Client: The target is a winged helix-turn-helix domain-containing protein from an unclassified Polynucleobacter.

Target sequence: MQKNNRTSLGGGPLLNYARIFRVLGQESRLEVLNLIYLSGEDGIKPKEIIGKLGVDGGTLHFHLDRLRAFNLIVTKAGDPRGIYYPNNSALMELAGFFAPIQAEDKRDIALAA

Starting binder: SLEEYEKKVKEFMDKAGLEGLEEYKDEIDEYQLLLAFLYDTFGVNFSKKEVYEIFKALGFPEDVIEYFLKFVEYLREN

This is the structural model for those sequences.
């Protein structure tokens, strides 16, 4: 397993998701994530991202490092091609945080109706 | 694309105005873009409570948080 030197330490889910929002609350970085997401299981190489966004390579690698540090994108172990993929499990976990279906809330709603 | 989401942010801002919040305009633009992206692309169904708590943790004042909550409602209706 790739060593993860840049991990969120110990914060609750709220603090972790706030940090993710801060990372993604920059349009240029969000554009990079969007392209990687649209590439799906095929993934995308940095050269293709540069070609589509016109971002310089150093700036792009900074964005990729930040996205990877927050586990929003991944590479495949042992693959020298440098392809970046979306981390769908991380994004689904984020989606689940925002849309909890609470049994207590449904019970209270039923009593009010 | 982000261009489609930028249109939604602009449409909302044209209707809701930004009076009193001009100093936050750039941050509002970028976070509303993120909200639209998550809503449409990843199917995130934002609860008002979690949106409030996220933006409070990010350090935004109450009137800016209310602006984000109105935008989340706008996304659900449009």
């Amino acid at each position: 397993m790739q060593k993860n030197n840049r991990t969120s330490l110990g914060g609750g889910p709220l603090l972790n998701y706030a940090r993710i929002f801060r990372v993604l609350g920059q349009e240029s970085r969000l554009e990079v994530l969007n392209l990687i997401y649209l590439s799906g299981e095929d993934g995308i190489k940095p050269k293709e991202i540069i070609g589509k966004l016109g971002v310089d390579g150093g700036t792009l690698h900074f964005h990729l490092d930040r996205l990877r540090a927050f586990n929003l994108i991944v590479t495949k172990a042992g693959d020298p091609r440098g392809i970046y993929y979306p981390n769908n499990s991380a994004l689904m976990e984020l989606a689940g945080f925002f849309a909890p279906i609470q049994a207590e809330d449904k019970r209270d709603i039923a009593l009010a109706a | 694309s982000l261009e489609e989401y930028e249109k939604k942010v602009k449409e909302f801002m044209d209707k809701a105005g930004l009076e009193g919040l001009e100093e936050y305009k750039d941050e509002i633009d970028e976070y509303q873009l993120l909200l639209a992206f998550l809503y449409d692309t990843f199917g995130v169904n934002f609860s008002k409570k979690e949106v409030y708590e996220i933006f409070k943790a990010l350090g935004f004042p109450e009137d800016v948080i209310e602006y984000f909550l109105k935008f989340v409602e706008y996304l659900r209706e449009n």

Consultant: Every structure and outcome here comes from a predictive model, and none is a measurement of binding.

Client: The first round changes the binder's glutamate 6 to arginine and threonine 41 to asparagine. What happens?

Consultant: Predicted affinity rises, and this becomes the running best. Glu6, in the binder's first helix, sits near the like charge of target Glu27, whereas Arg6 forms salt bridges with Glu27 and Glu31. In the second helix, Asn41 gives up threonine's contact with target Tyr37. Replacing repulsion with attraction is a plausible cause, but the pairing prevents crediting either edit.

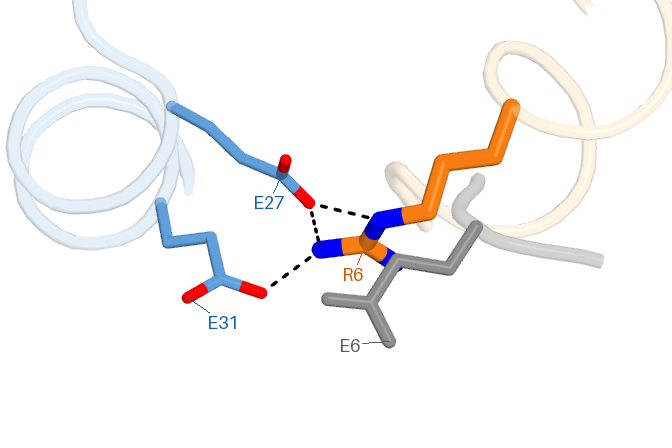
Glutamate 6 to arginine beside target Glu27 and Glu31, with the old side chain gray, the new one orange and target residues blue. Dashes in these pictures mark polar contacts in a single prediction; a bond that most other predictions lack is treated as absent in the text.

Client: What about isoleucine 54 to valine, in the binder's third helix?

Consultant: The modelled interaction is about the same, so Ile54 stays. It nestles among target Leu14, Tyr17, Ala18, Phe21, Phe97 and Phe98. The shorter valine loses only Tyr17, apparently covering enough of this hydrophobic patch.

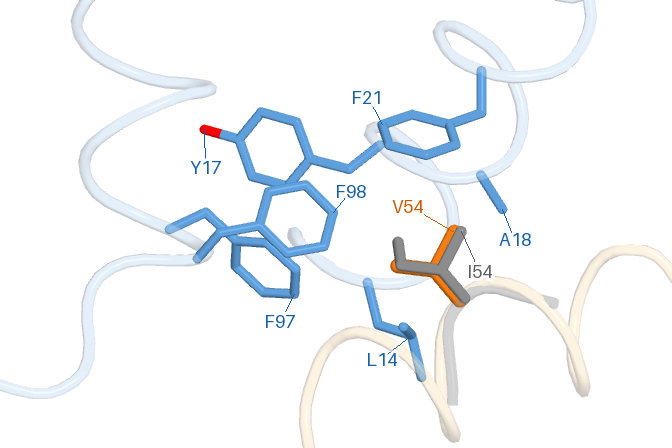
Isoleucine 54 to valine among target Leu14, Tyr17, Ala18, Phe21, Phe97 and Phe98.

Client: And tyrosine 31 to tryptophan, with phenylalanine 46 to tryptophan?

Consultant: That design is predicted to bind far more weakly. In the running best, second-helix Tyr31 lies against target Phe21, Arg22 and Gly25, while Phe46, in a loop, touches target Phe98. The variant has no reliable placement on the target. The bigger rings may not fit, though either edit could be responsible.

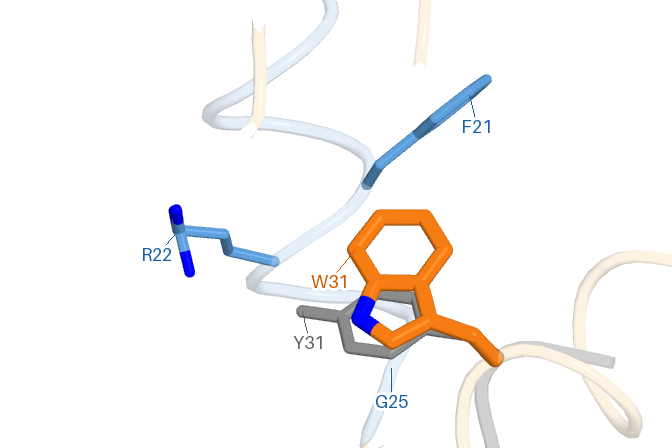
Tyrosine 31 to tryptophan near target Phe21, Arg22 and Gly25.

Client: How does leucine 38 to valine fare, in the second helix?

Consultant: Predicted affinity falls sharply. Leu38 reaches target Phe21 and Leu94, but valine touches Phe98 instead. The binder's Phe42 also loses target Tyr37 and picks up Ala95. Leucine's length seems to matter here, and valine is also less favorable in a helix.

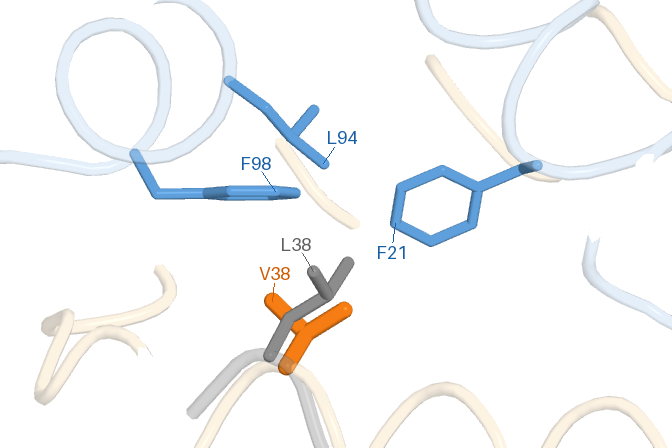
Leucine 38 to valine with target Phe21, Leu94 and Phe98.

Client: What does tyrosine 31 to valine do?

Consultant: It is expected to hurt greatly. Tyrosine's fit against target Phe21, Arg22 and Gly25 gives way to a complex too uncertain to read. A flat ring can lie close to a helix where glycine leaves room, and I infer that a short, branched side chain cannot cover that surface.

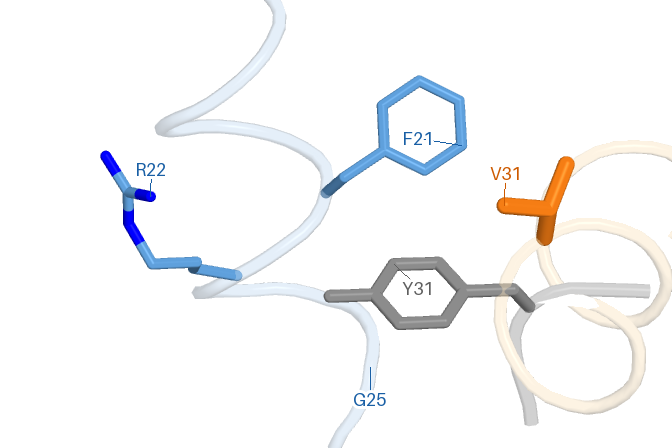
Tyrosine 31 to valine beside target Phe21, Arg22 and Gly25.

Client: Suppose phenylalanine 42 goes to glutamate and phenylalanine 55 to leucine.

Consultant: The modelled interaction gets much weaker. Phe42, in the second helix, rests on target Tyr37 and Leu91, while glutamate only grazes Ala95. In the third helix, Leu55 fails to hold phenylalanine's contact with target Phe21. Binder Asn45 gains a contact with target Ile101, but the loss of aromatic packing at either site could outweigh it.

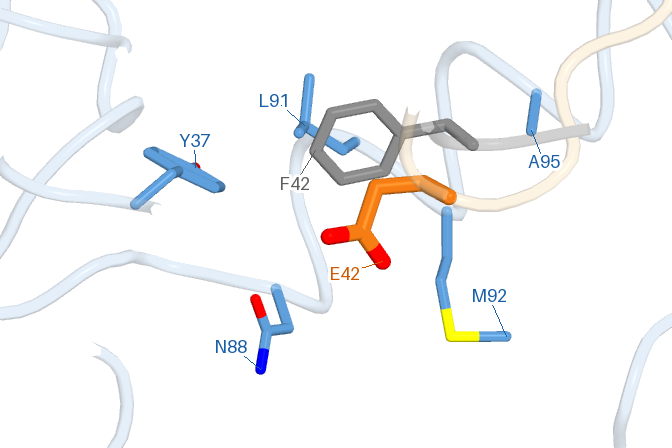
Phenylalanine 42 to glutamate near target Tyr37, Leu91 and Ala95.

Client: Next is leucine 38 to alanine with leucine 58 to tyrosine.

Consultant: By the score it is far inferior, and its position on the target is uncertain. Leu58, in the third helix, normally touches target Ala18 and Arg22, with its backbone hydrogen bonded to Arg22. Alanine at 38 is probably too short for target Phe21 and Leu94, echoing the valine result, so tyrosine's own effect is unknown.

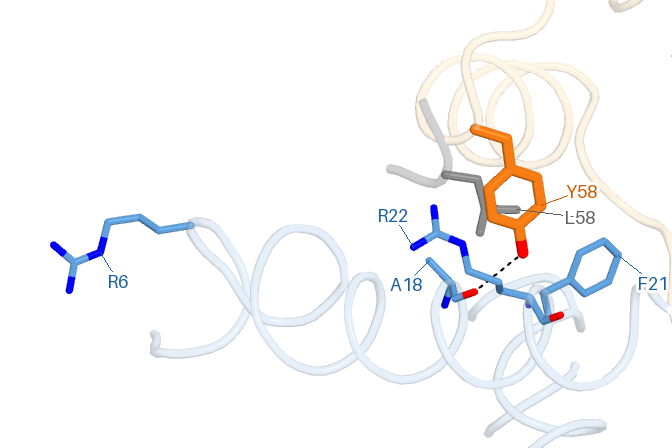
Leucine 58 to tyrosine near target Ala18, Phe21 and Arg22.

Client: What about phenylalanine 42 to glutamine with leucine 58 to aspartate?

Consultant: Predicted affinity drops steeply, and no dependable complex emerges. Polar groups replace the hydrophobic side chains that meet target Tyr37 and Leu91 at one site, and Ala18 and Arg22 at the other. Aspartate might in principle pair with Arg22, but nothing here suggests that it compensates.

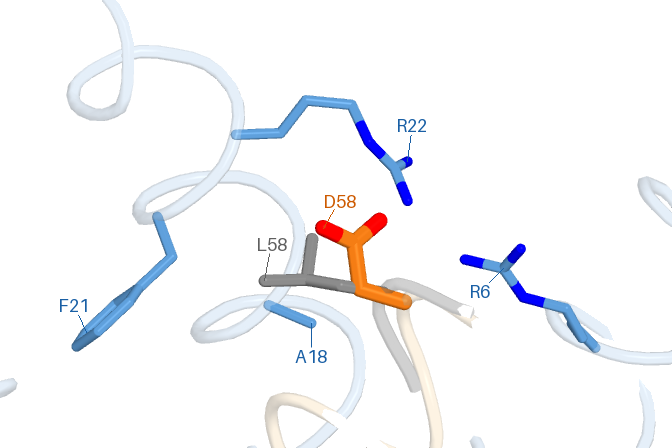
Leucine 58 to aspartate, overlaid on the earlier design's pose, near target Ala18, Phe21 and Arg22.

Client: And alanine 57 to glycine with leucine 58 to arginine?

Consultant: The pair is expected to hurt badly, leaving the binder's placement unresolved. Ala57 only brushes target Ala18 and Arg22, where Leu58 packs. Glycine may loosen the third helix, and arginine would bring a positive charge toward Arg22. Either could explain the result.

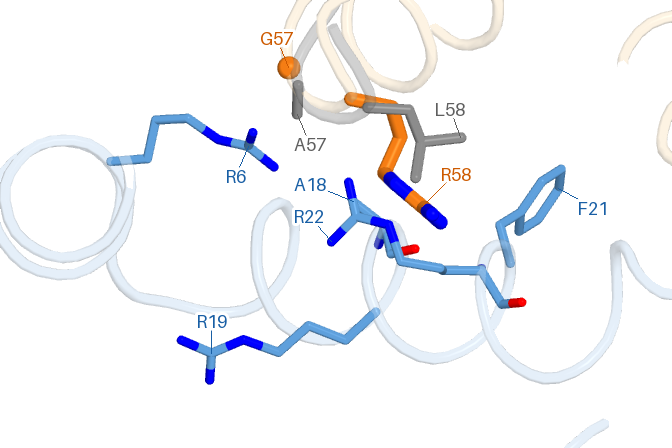
Leucine 58 to arginine and alanine 57 to glycine, overlaid on the earlier design's pose, near target Ala18, Arg19 and Arg22.

Client: How about leucine 34 to valine with leucine 58 to alanine?

Consultant: This variant is predicted to bind much more weakly. Leu34, in the second helix, fits against target Phe21, Leu24 and Leu30. Both replacements are smaller and may leave gaps, there and by target Ala18 and Arg22, but the modelled complex is too doubtful to show which matters.

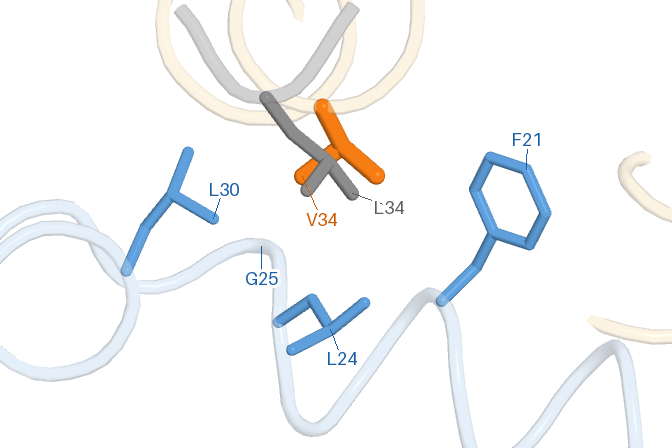
Leucine 34 to valine with target Phe21, Leu24, Gly25 and Leu30.

Client: What happens with leucine 34 to glutamate alone?

Consultant: The modelled interaction weakens greatly. Glutamate still touches target Phe21 and Leu24 and hydrogen bonds to the backbone of Gly25, but it loses Leu30. That bond probably cannot repay the cost of putting a charge in hydrophobic surroundings.

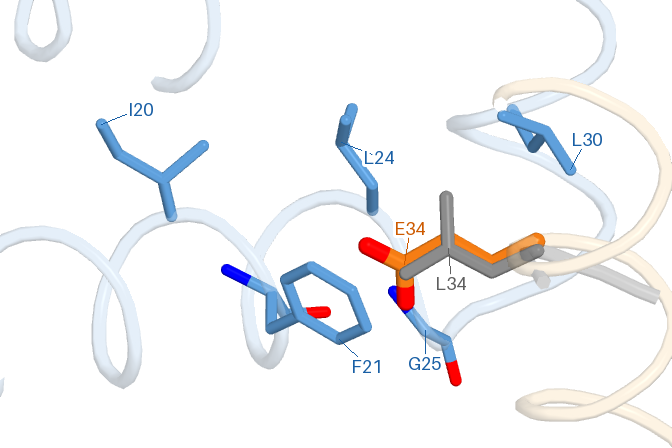
Leucine 34 to glutamate among target Phe21, Leu24, Gly25 and Leu30.

Client: And phenylalanine 37 to tryptophan, in the second helix?

Consultant: It is predicted to bind more tightly and becomes the running best. Tryptophan keeps phenylalanine's contacts with target Leu30, Leu33 and Asn34, extends to Tyr37 and hydrogen bonds to Asn34. Binder Asn41 now touches target Tyr37 too, although binder Leu58 loses its backbone bond to Arg22. A broader ring with a hydrogen bond donor seems to suit this partly polar surface.

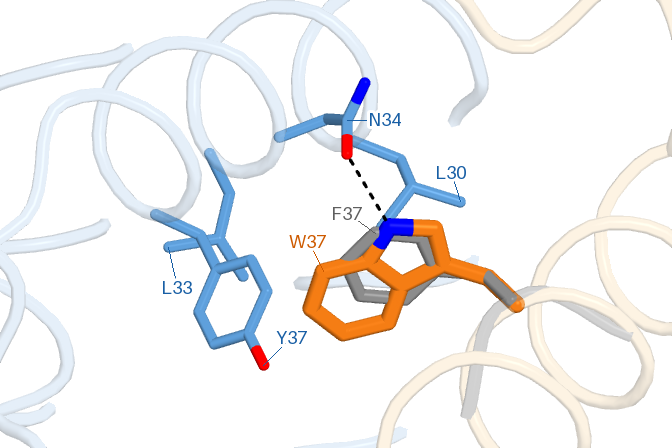
Phenylalanine 37 to tryptophan against target Leu30, Leu33, Asn34 and Tyr37.

Client: What comes of glutamate 30 to aspartate with glutamate 50 to lysine?

Consultant: The design is superior by the score, so both edits join the running best. Second-helix Asp30 behaves like glutamate, touching target Gln26 and Glu27 and bonding to Glu27's backbone despite the like charge. Third-helix Lys50 keeps the packing against target Phe97 and Phe98 and adds hydrogen bonds to the backbones of Phe97 and Ala99.

Nearby in the binder, Asn45 meets target Pro100 and Ser47 makes a backbone bond with Phe98, while farther off, binder Leu33 loses target Leu30. Lysine's amino group suits the backbone carbonyls at a helix end and may be the cause, but neither edit is tested alone.

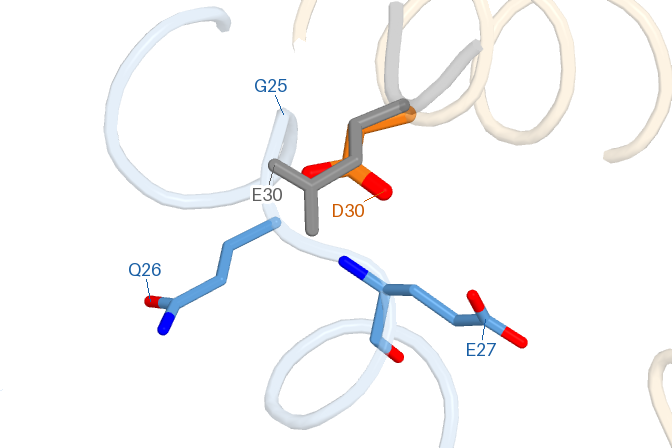
Glutamate 30 to aspartate beside target Gly25, Gln26 and Glu27.

Client: Now take arginine 6 to asparagine with tryptophan 37 to leucine.

Consultant: Predicted affinity falls. Asn6 trades the salt bridges for a hydrogen bond to target Glu27. Leu37 retains only target Leu30, losing Leu33, Asn34 and Tyr37. Binder Leu33 regains target Leu30, but binder Leu2, Asp30 and Asn41 each shed contact. Losing the ring plausibly matters, given tryptophan's earlier result, though Asn6 may contribute.

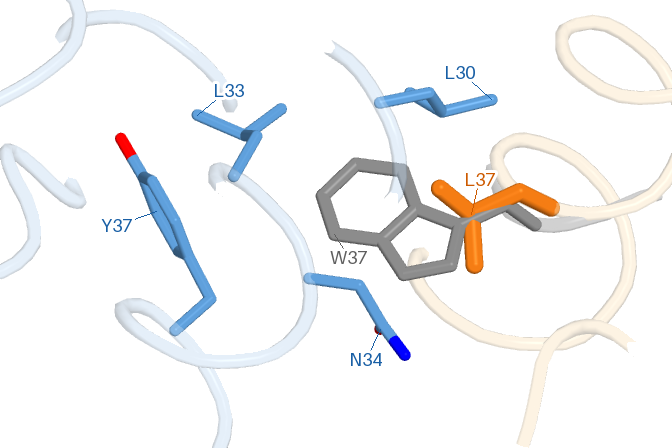
Tryptophan 37 to leucine with target Leu30, Leu33, Asn34 and Tyr37.

Client: What about leucine 58 to isoleucine?

Consultant: Predicted affinity is essentially unchanged, and Leu58 stays. Isoleucine keeps target Ala18 and Arg22 and also touches Phe21, with no evident benefit. A hydrophobic side chain of the same size appears to serve equally well.

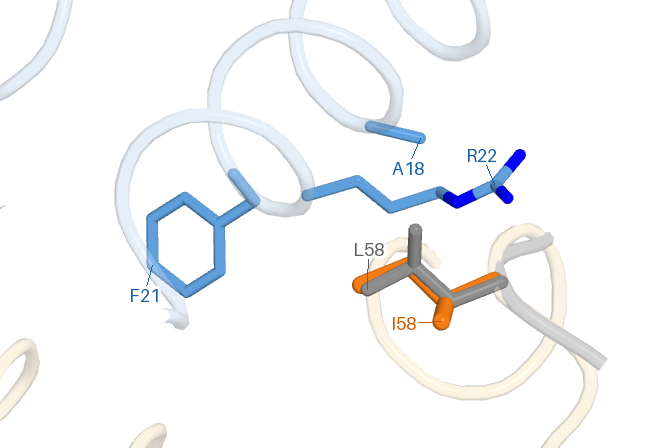
Leucine 58 to isoleucine beside target Ala18, Phe21 and Arg22.

Client: And arginine 6 to glutamate with leucine 33 to methionine?

Consultant: The two designs are about level by the score, so the running best stands. Glu6 replaces the salt bridges with like charges near target Glu27 and Glu31, while second-helix Met33 touches Glu27 just as leucine does. The contacts do not explain the tie. Unless methionine offsets a loss, those salt bridges matter less than the first round suggests.

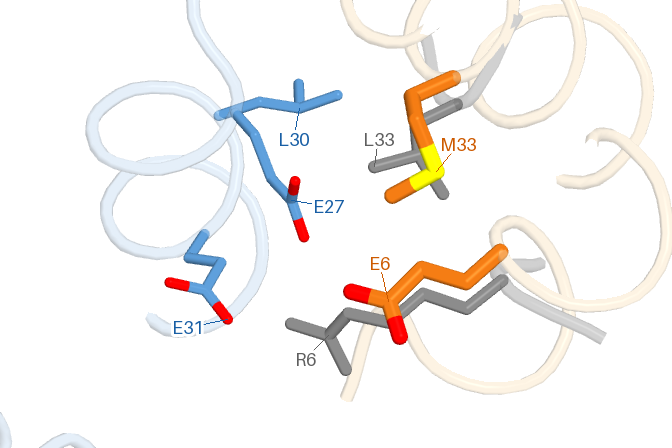
Arginine 6 to glutamate and leucine 33 to methionine near target Glu27, Leu30 and Glu31.

Client: Which design is best overall?

Consultant: The one carrying Arg6, Asp30, Trp37, Asn41 and Lys50. It is predicted to bind far more tightly than the starting binder, and its interface is modelled with confidence.

Final sequence: SLEEYRKKVKEFMDKAGLEGLEEYKDEIDDYQLLLAWLYDNFGVNFSKKKVYEIFKALGFPEDVIEYFLKFVEYLREN

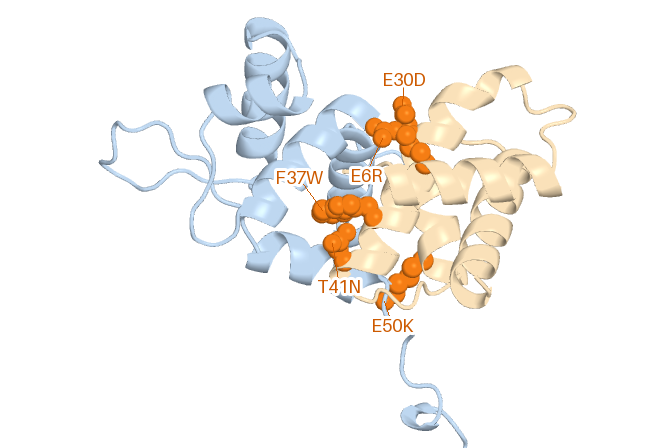
The whole final complex, with the target pale blue, the binder pale orange and side chains that differ from the start as orange spheres.

Client: So what does this target want from a binder?

Consultant: The predictions favor hydrophobic cover around target Phe21, supplied by the binder's Tyr31, Leu34, Leu35, Leu38, Ile54 and Phe55. Single edits support an aromatic ring at 31, an uncharged hydrophobic side chain at 34 and leucine's reach at 38. Valine is tolerated at 54 and isoleucine at 58.

Beside that core, they favor tryptophan at binder position 37, which both packs and hydrogen bonds at target Asn34. Paired edits give weaker support to Phe42 against target Tyr37 and Leu91, and to Lys50 bonding with the backbone around target Phe97 and Ala99. The benefit of a positive charge at 6 is uncertain.

The predictions argue against shrinking 31 or 38 and against putting a charge at 34. More tentatively, they disfavor polar residues at 42, tryptophans at 31 and 46 together, and small, charged or bulky side chains at 58.